Target, platelet-activating factor acetylhydrolase IB subunit beta-like from Psyllidae: MSQHEQHLLLAKESEPDVIFIGDTVLNYLGQTQTWRELFEPLHCINFSIGFEKIQNTLWRIEDGILDNIKPKVVVILVGSNNVSDSPENIADGIIELVRVVQSKLPSAYIVLTELLPRGRNRNPLWEKFFAVNKLLK
Starting nanobody, numbered sequentially along the chain: QVQLQESGGGLVQPGGSLRLSCAASGTDIKDSYNGWYRQAPGKERELVASIFTRGSTYYAESVEGRFTISRDNVKNTLYLQMNSLKPEDTAMYYCRDSYNGSWGQGTQVTVSS

Here is the predicted structure of the unmutated complex.
Amino acid sequence: MSQHEQHLLLAKESEPDVIFIGDTVLNYLGQTQTWRELFEPLHCINFSIGFEKIQNTLWRIEDGILDNIKPKVVVILVGSNNVSDSPENIADGIIELVRVVQSKLPSAYIVLTELLPRGRNRNPLWEKFFAVNKLLK
Amino acid sequence: QVQLQESGGGLVQPGGSLRLSCAASGTDIKDSYNGWYRQAPGKERELVASIFTRGSTYYAESVEGRFTISRDNVKNTLYLQMNSLKPEDTAMYYCRDSYNGSWGQGTQVTVSS
Repeated sequence: MSQHEQHLLLAKESEPDVIFIGDTVLNYLGQTQTWRELFEPLHCINFSIGFEKIQNTLWRIEDGILDNIKPKVVVILVGSNNVSDSPENIADGIIELVRVVQSKLPSAYIVLTELLPRGRNRNPLWEKFFAVNKLLK
Repeated sequence: QVQLQESGGGLVQPGGSLRLSCAASGTDIKDSYNGWYRQAPGKERELVASIFTRGSTYYAESVEGRFTISRDNVKNTLYLQMNSLKPEDTAMYYCRDSYNGSWGQGTQVTVSS
């Protein structure tokens, strides 16, 4: 059973107050002891899948992971793997994802997290993510 | 009622080109994001290309640089220009309108010498 299929089943059987939608960064958070001790008891579910690009995350939302839940808060961090895309395209994709989430969960409060730097030193990817974060304001 | 009708598939030699069309009715494609998907025999349906409401485009790695998604909002039609076609591009190609969750009937693309 794929991770997406597991998330679809979880969504049908759960009433989360908070969900996390993301890629590699949020997926790793969900594997930590901190997640198990602090977030799971607060009815948080992590629907993140590592290595996804924005378009893959959008497809999963369309396939129904949000259809049977009514969370109060949605935390979104996507776009970190869209490294070949322009800052404008990344920002547009994030905006599209937020719009789709708002449409499916109109009462939820959306927390859009800024893209985080990757790599040890300042590099072109840091500049790209800084540009994306500026466009999202 | 939303309807999507694909056309433009066919048999083509490796290295050739095809242009797929998806005529939409019952919805405005400019108000949604749209995609082309494909399914080869014995494989799962996969995303090929997407175009977002604001016009930004995304491609699968296997087709990047060779395929171009576009749309004509006046004709309410989604396109996929496929260049440098390879035998592994052989599949049934479907368009999708994401806000309505609608699929077309598909158009067959066969790349064979």

Every structure and every binding outcome described here is a computed prediction; none was measured in an assay.

Problem: In trial 1, the incumbent is the starting nanobody. Two CDR2 residues change together: R54S swaps a positive side chain for a small polar one, and Y58T swaps an aromatic ring for a short polar group. Characterise the binding outcome of R54S/Y58T.

Solution: Impaired binding, by prediction. The model places neither version reliably on the target, so there are no contacts to explain the drop. Nor can the two mutations be told apart, since they arrive together. The incumbent stays.

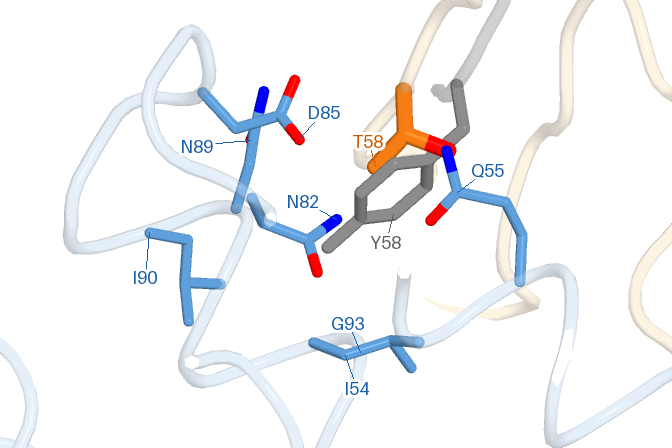
Close-up of Y58T, with the old side chain in gray, the new one in orange and target residues I54, Q55, N82, D85, N89, I90 and G93 in blue. In every panel, a dashed line is a polar contact in that particular model; the text goes by what most predictions agree on, which may be fewer bonds.

Problem: Trial 2 returns to the starting nanobody. Y58R puts a positive charge in place of the CDR2 ring, and R96K exchanges one positive side chain for another in CDR3. So if I introduce Y58R/R96K, does binding go down?

Solution: Yes, it is predicted to drop. Again there is no dependable pose before or after, so the contacts give no reason. R96K keeps its charge while Y58R changes the chemistry completely, but the pair alone cannot show which matters. The incumbent stays.

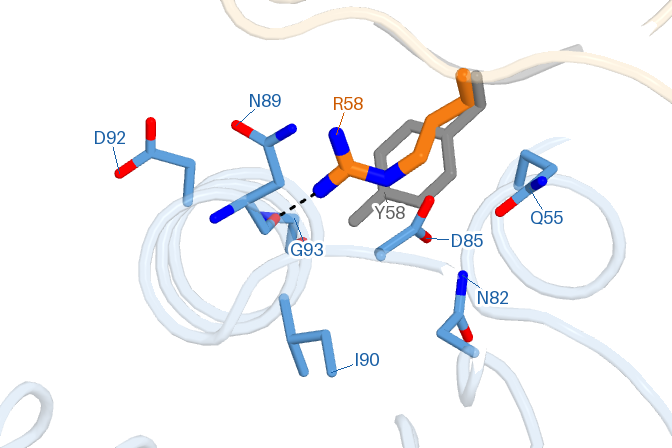
Close-up of Y58R, with target residues Q55, N82, D85, N89, I90, D92 and G93.

Problem: Trial 3 makes a single CDR2 mutation in the same incumbent. S56N replaces a small polar side chain with a larger polar one. How does S56N look for binding?

Solution: Poor; predicted binding deteriorates. Polarity is kept and size grows, so bulk may be the trouble, but without a trustworthy pose that is only a guess. The incumbent stays.

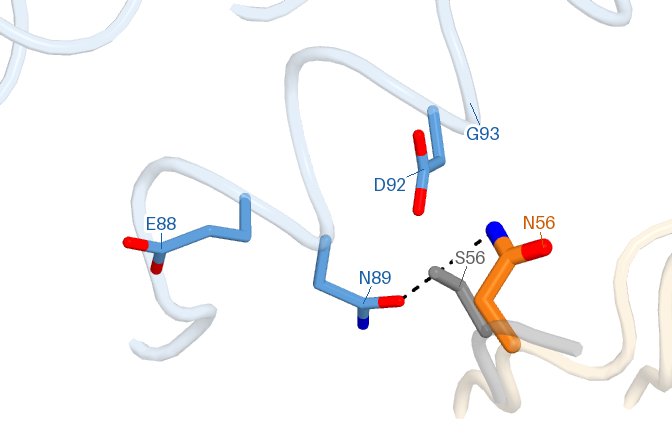
Close-up of S56N, with target residues E88, N89, D92 and G93.

Problem: Trial 4 turns to CDR1, where N34L replaces a polar asparagine with a greasy leucine. I'm tempted to drop N34L from the panel. Would that mean missing a better binder?

Solution: Yes, keep it; it is predicted to bind better. Yet L34 makes no lasting contact with the target in the model. The gain may therefore be indirect, perhaps through the nanobody's own packing, though the contacts cannot confirm this. N34L is carried forward into the new incumbent.

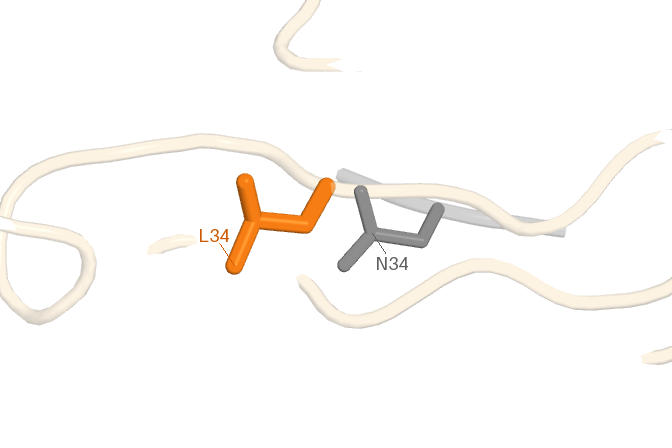
Close-up of N34L, where no target residue is close enough to be drawn.

Problem: Trial 5 changes two CDR2 residues of the new incumbent, in which F52 lies against the target's L58, G93 and E96, and Y58 touches the target's Q55. F52V trims a ring to a small branched side chain; Y58F keeps the ring but removes its hydroxyl. Characterise the binding outcome of F52V/Y58F.

Solution: Improved binding, by prediction. V52 now sits against D92 and E96, while F58 reaches Q55, N89 and G93. Elsewhere, the binder's Y37 meets W59, its L47 meets Q55, and the backbone of its Y59 hydrogen-bonds to Q55. A smaller residue at 52 may let CDR2 settle closer, but the two mutations share the credit. Both are carried forward.

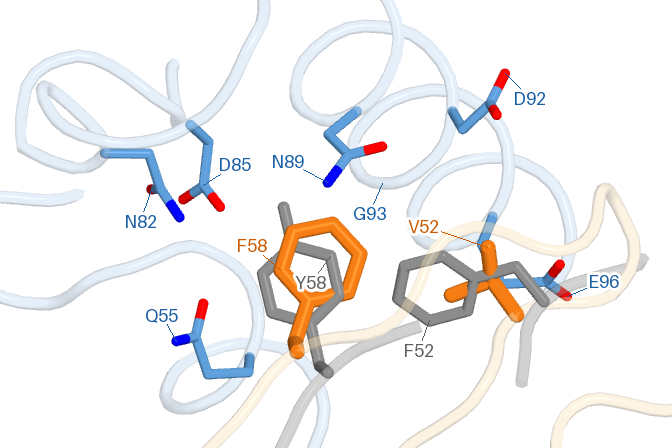
Close-up of Y58F and F52V, with target residues Q55, N82, D85, N89, D92, G93 and E96.

Problem: Trial 6 asks whether position 58 needs a ring or merely grease. F58L swaps the phenylalanine for leucine. So if I introduce F58L, does binding go down?

Solution: Yes, it is predicted to drop. L58 still touches the target at I54, Q55, D85 and N89, though G93 is lost. The binder's T53 gains a hydrogen bond to R99, and the backbones of T57 and Y59 gain bonds to N89 and K53. Against that, Y33 leaves V100, Y99 leaves E96, and E61 loses its salt bridge with K53. The number of contacts doesn't explain the result; the missing aromatic ring may. The incumbent stays.

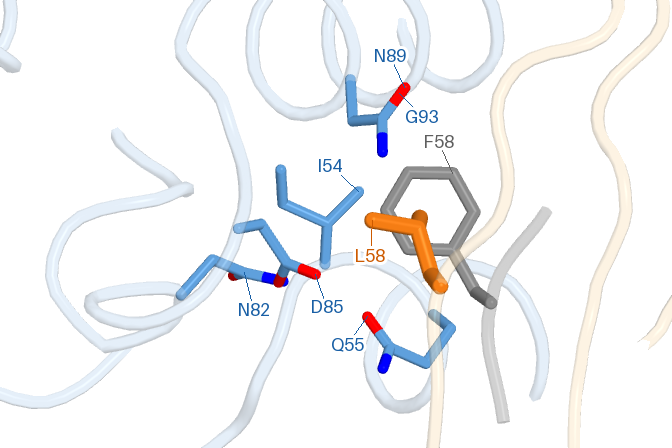
Close-up of F58L, with target residues I54, Q55, N82, D85, N89 and G93.

Problem: Trial 7 enlarges the other CDR2 position. V52L keeps the side chain nonpolar but makes it longer. How does V52L look for binding?

Solution: Poor; predicted binding deteriorates. L52 touches the same target residues as V52, D92 and E96, so the differences lie nearby. The binder's T53 leaves R99, the Y59 backbone loses its bond to Q55, and S98 trades a hydrogen bond with E62 for simple contact. The T57 backbone does gain a bond to N89. The extra size may nudge the neighbours out of place. The incumbent stays.

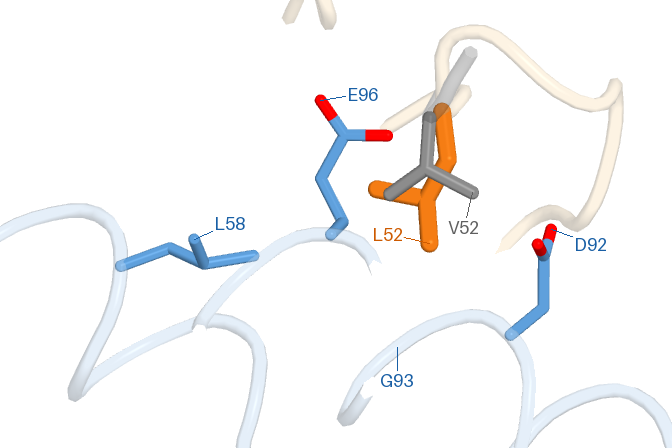
Close-up of V52L, with target residues L58, D92, G93 and E96.

Problem: Trial 8 revisits CDR3, where the binder's R96 both lies against the target's E62 and forms a salt bridge with it. R96K keeps the positive charge on a different side chain. I'm tempted to drop R96K from the panel. Would that mean missing a better binder?

Solution: No, it is predicted to bind about the same. K96 keeps the salt bridge with E62 but loses the broader contact, and the binder's T53 leaves R99. Retained charge probably accounts for the tie. The incumbent stays.

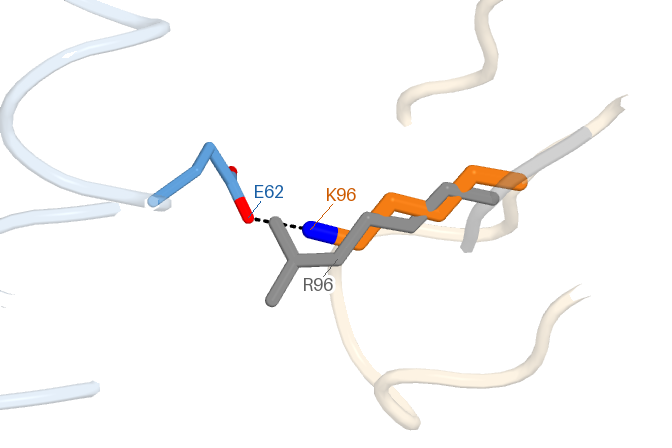
Close-up of R96K, with target residue E62.

Problem: Trial 9 goes back to position 56 in CDR2. S56 hydrogen-bonds to the target's N89 and D92 and nestles against both. S56L replaces it with a bulky, nonpolar side chain. Characterise the binding outcome of S56L.

Solution: Severely impaired binding, by prediction. The model no longer finds a reliable pose. Leucine cannot make the serine's hydrogen bonds, and a greasy side chain is likely a poor match for polar N89 and charged D92. The incumbent stays.

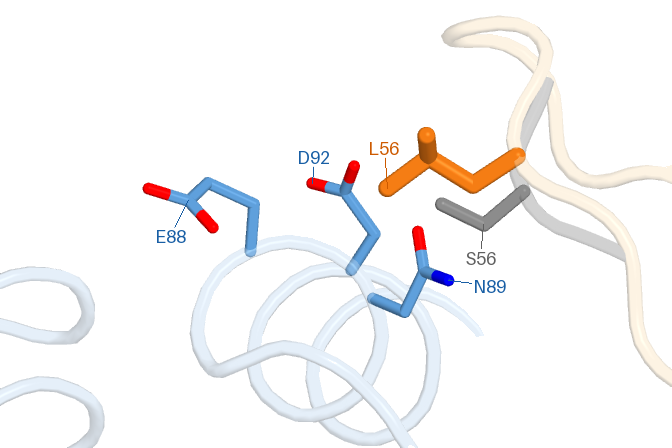
Close-up of S56L, with target residues E88, N89 and D92.

Problem: Trial 10 pairs a CDR2 mutation with one in CDR3. F58Q replaces the ring that meets Q55, N89 and G93 with a polar chain, and S98N enlarges a serine that hydrogen-bonds to the target's E62. So if I introduce F58Q/S98N, does binding go down?

Solution: Yes, it is predicted to fall a long way, and the reliable pose disappears. Losing the ring at 58 is a plausible cause, in keeping with F58L, but S98N is not tested alone and may contribute. The incumbent stays.

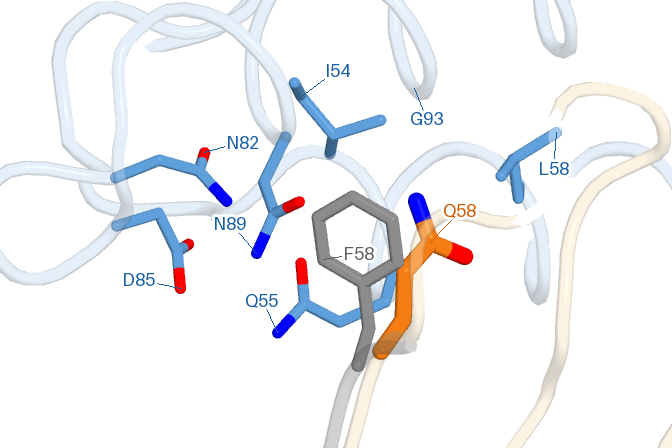
Close-up of F58Q, with target residues I54, Q55, L58, N82, D85, N89 and G93.

Problem: Trial 11 combines F58L with a CDR1 mutation, Y33W. In the incumbent, Y33 lies against the target's L58, E96 and V100 and hydrogen-bonds to E62; tryptophan offers a larger ring system. How does Y33W/F58L look for binding?

Solution: Very poor; predicted binding deteriorates sharply. W33 touches only Q55 and L58, while the binder's L58 meets I54, Q55, D85 and N89. T53 also leaves R99 and Y99 leaves E96, against one new backbone bond from T57 to N89. F58L alone is already worse, though less severely, so the bulkier W33 may add harm. The incumbent stays.

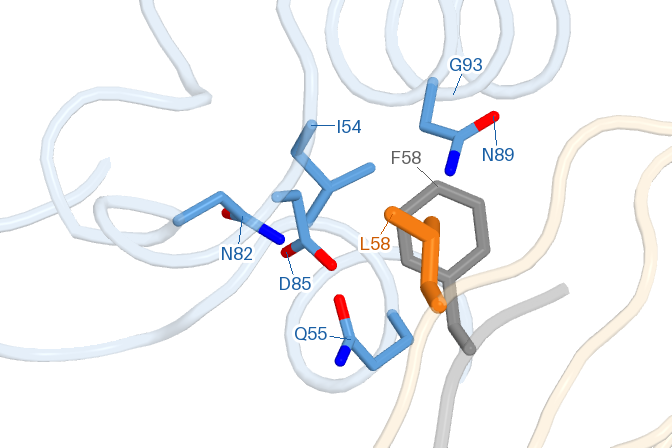
Close-up of F58L, with target residues I54, Q55, N82, D85, N89 and G93.

Problem: Trial 12 tests CDR3's Y99, which hydrogen-bonds to the target's E96 and lies against E96, V100 and S103. Y99E replaces the ring with a negative charge. I'm tempted to drop Y99E from the panel. Would that mean missing a better binder?

Solution: No, it is predicted to bind about the same. E99 gives up all those contacts but forms a salt bridge with the target's R99. The binder's Y33 also leaves V100, and T53 leaves R99. The new pairing of opposite charges may offset the losses. The incumbent stays.

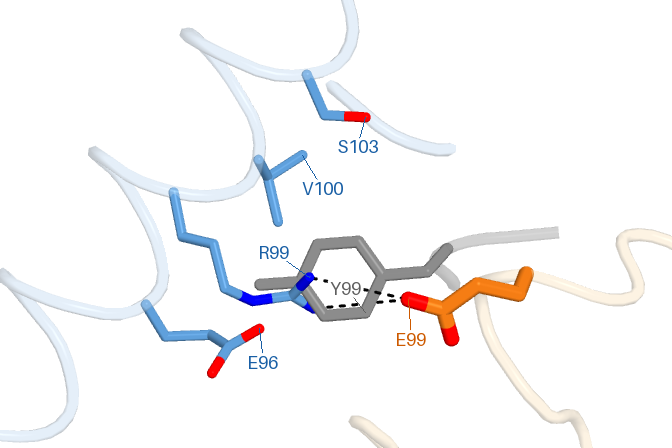
Close-up of Y99E, with target residues E96, R99, V100 and S103.

Problem: Trial 13 isolates the hydroxyl of CDR1's Y33. Y33F keeps the ring but cannot hydrogen-bond to the target's E62. Characterise the binding outcome of Y33F.

Solution: Unchanged binding, more or less, by prediction. F33 still lies against L58, E96 and V100, although the bond to E62 goes and the binder's E61 loses its salt bridge with K53. The ring's contacts probably matter more here than the hydroxyl. The incumbent stays.

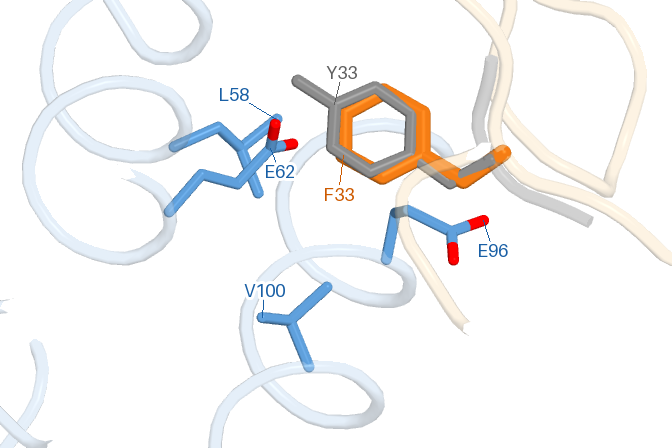
Close-up of Y33F, with target residues L58, E62, E96 and V100.

Problem: Trial 14 returns to position 58 with a single mutation. F58E puts a negative charge where the ring meets Q55, N89 and G93. So if I introduce F58E, does binding go down?

Solution: Yes, it is predicted to fall a long way, with no reliable pose left. A charged side chain probably cannot replace the ring's nonpolar contact. The incumbent stays.

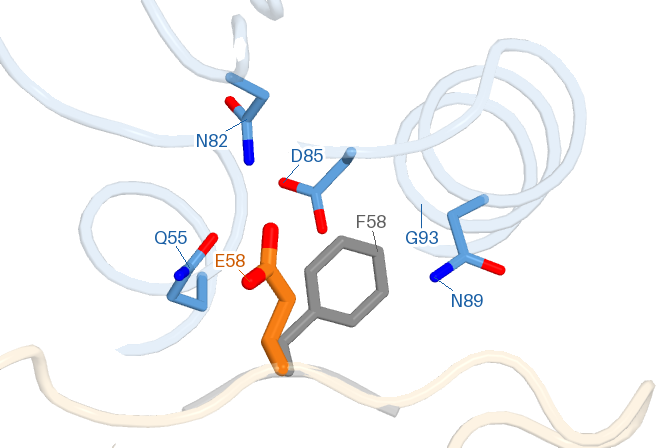
Close-up of F58E, with the variant laid onto the earlier design's pose and target residues Q55, N82, D85, N89 and G93.

Problem: Trial 15 tests CDR3's S98 on its own. S98V exchanges the serine that hydrogen-bonds to the target's E62 for a nonpolar, branched side chain. How does S98V look for binding?

Solution: Promising: predicted binding improves. V98 gives up the hydrogen bond and rests against E62 instead. The binder's T53 leaves R99, and its R54 now sits near that same positive residue, which should not help. The listed contacts therefore don't account for the gain; valine's nonpolar character may favor the loop itself. S98V is carried forward.

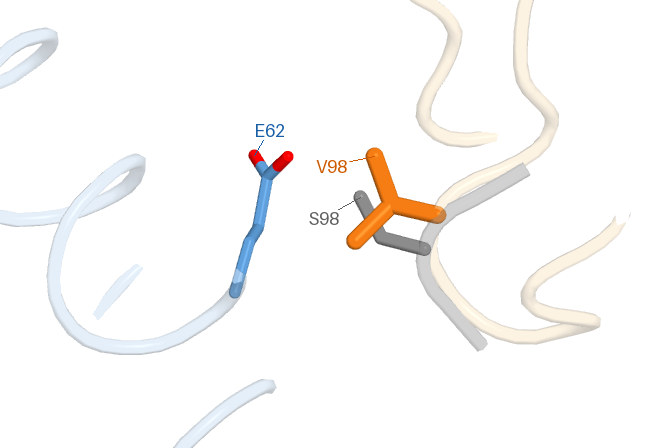
Close-up of S98V, with target residue E62.

The overall best is the trial 15 design, carrying N34L, F52V, Y58F and S98V, and it is predicted to bind far better than the starting nanobody.

Final design: QVQLQESGGGLVQPGGSLRLSCAASGTDIKDSYLGWYRQAPGKERELVASIVTRGSTFYAESVEGRFTISRDNVKNTLYLQMNSLKPEDTAMYYCRDVYNGSWGQGTQVTVSS

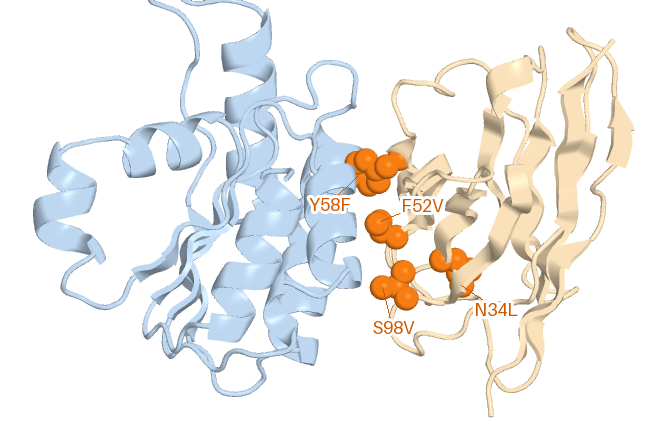
The whole final complex, with the target in pale blue, the binder in pale orange and the side chains that differ from the start as orange spheres.

What does this target want from a binder? The predictions favor an aromatic ring at 58, resting on Q55, N89 and G93: leucine is worse, glutamate far worse, and the polar or charged swaps tried in pairs also lose. They favor a small polar serine at 56 to hydrogen-bond with N89 and D92, and a compact valine rather than leucine at 52, beside D92 and E96. Position 96 wants a positive charge to pair with E62; lysine serves about as well as arginine. At 33, tyrosine and phenylalanine are nearly equal, while tryptophan is doubtful, having been tried only alongside F58L. Position 99 tolerates either a ring or an acid that can pair with the target's R99. Valine at 98 and leucine at 34 help for reasons the contacts leave open. In the final model, the binder's R54 also forms a salt bridge with D92, but no trial tests it alone there. Above all, avoid bulk or grease at 56 and the loss of the ring at 58.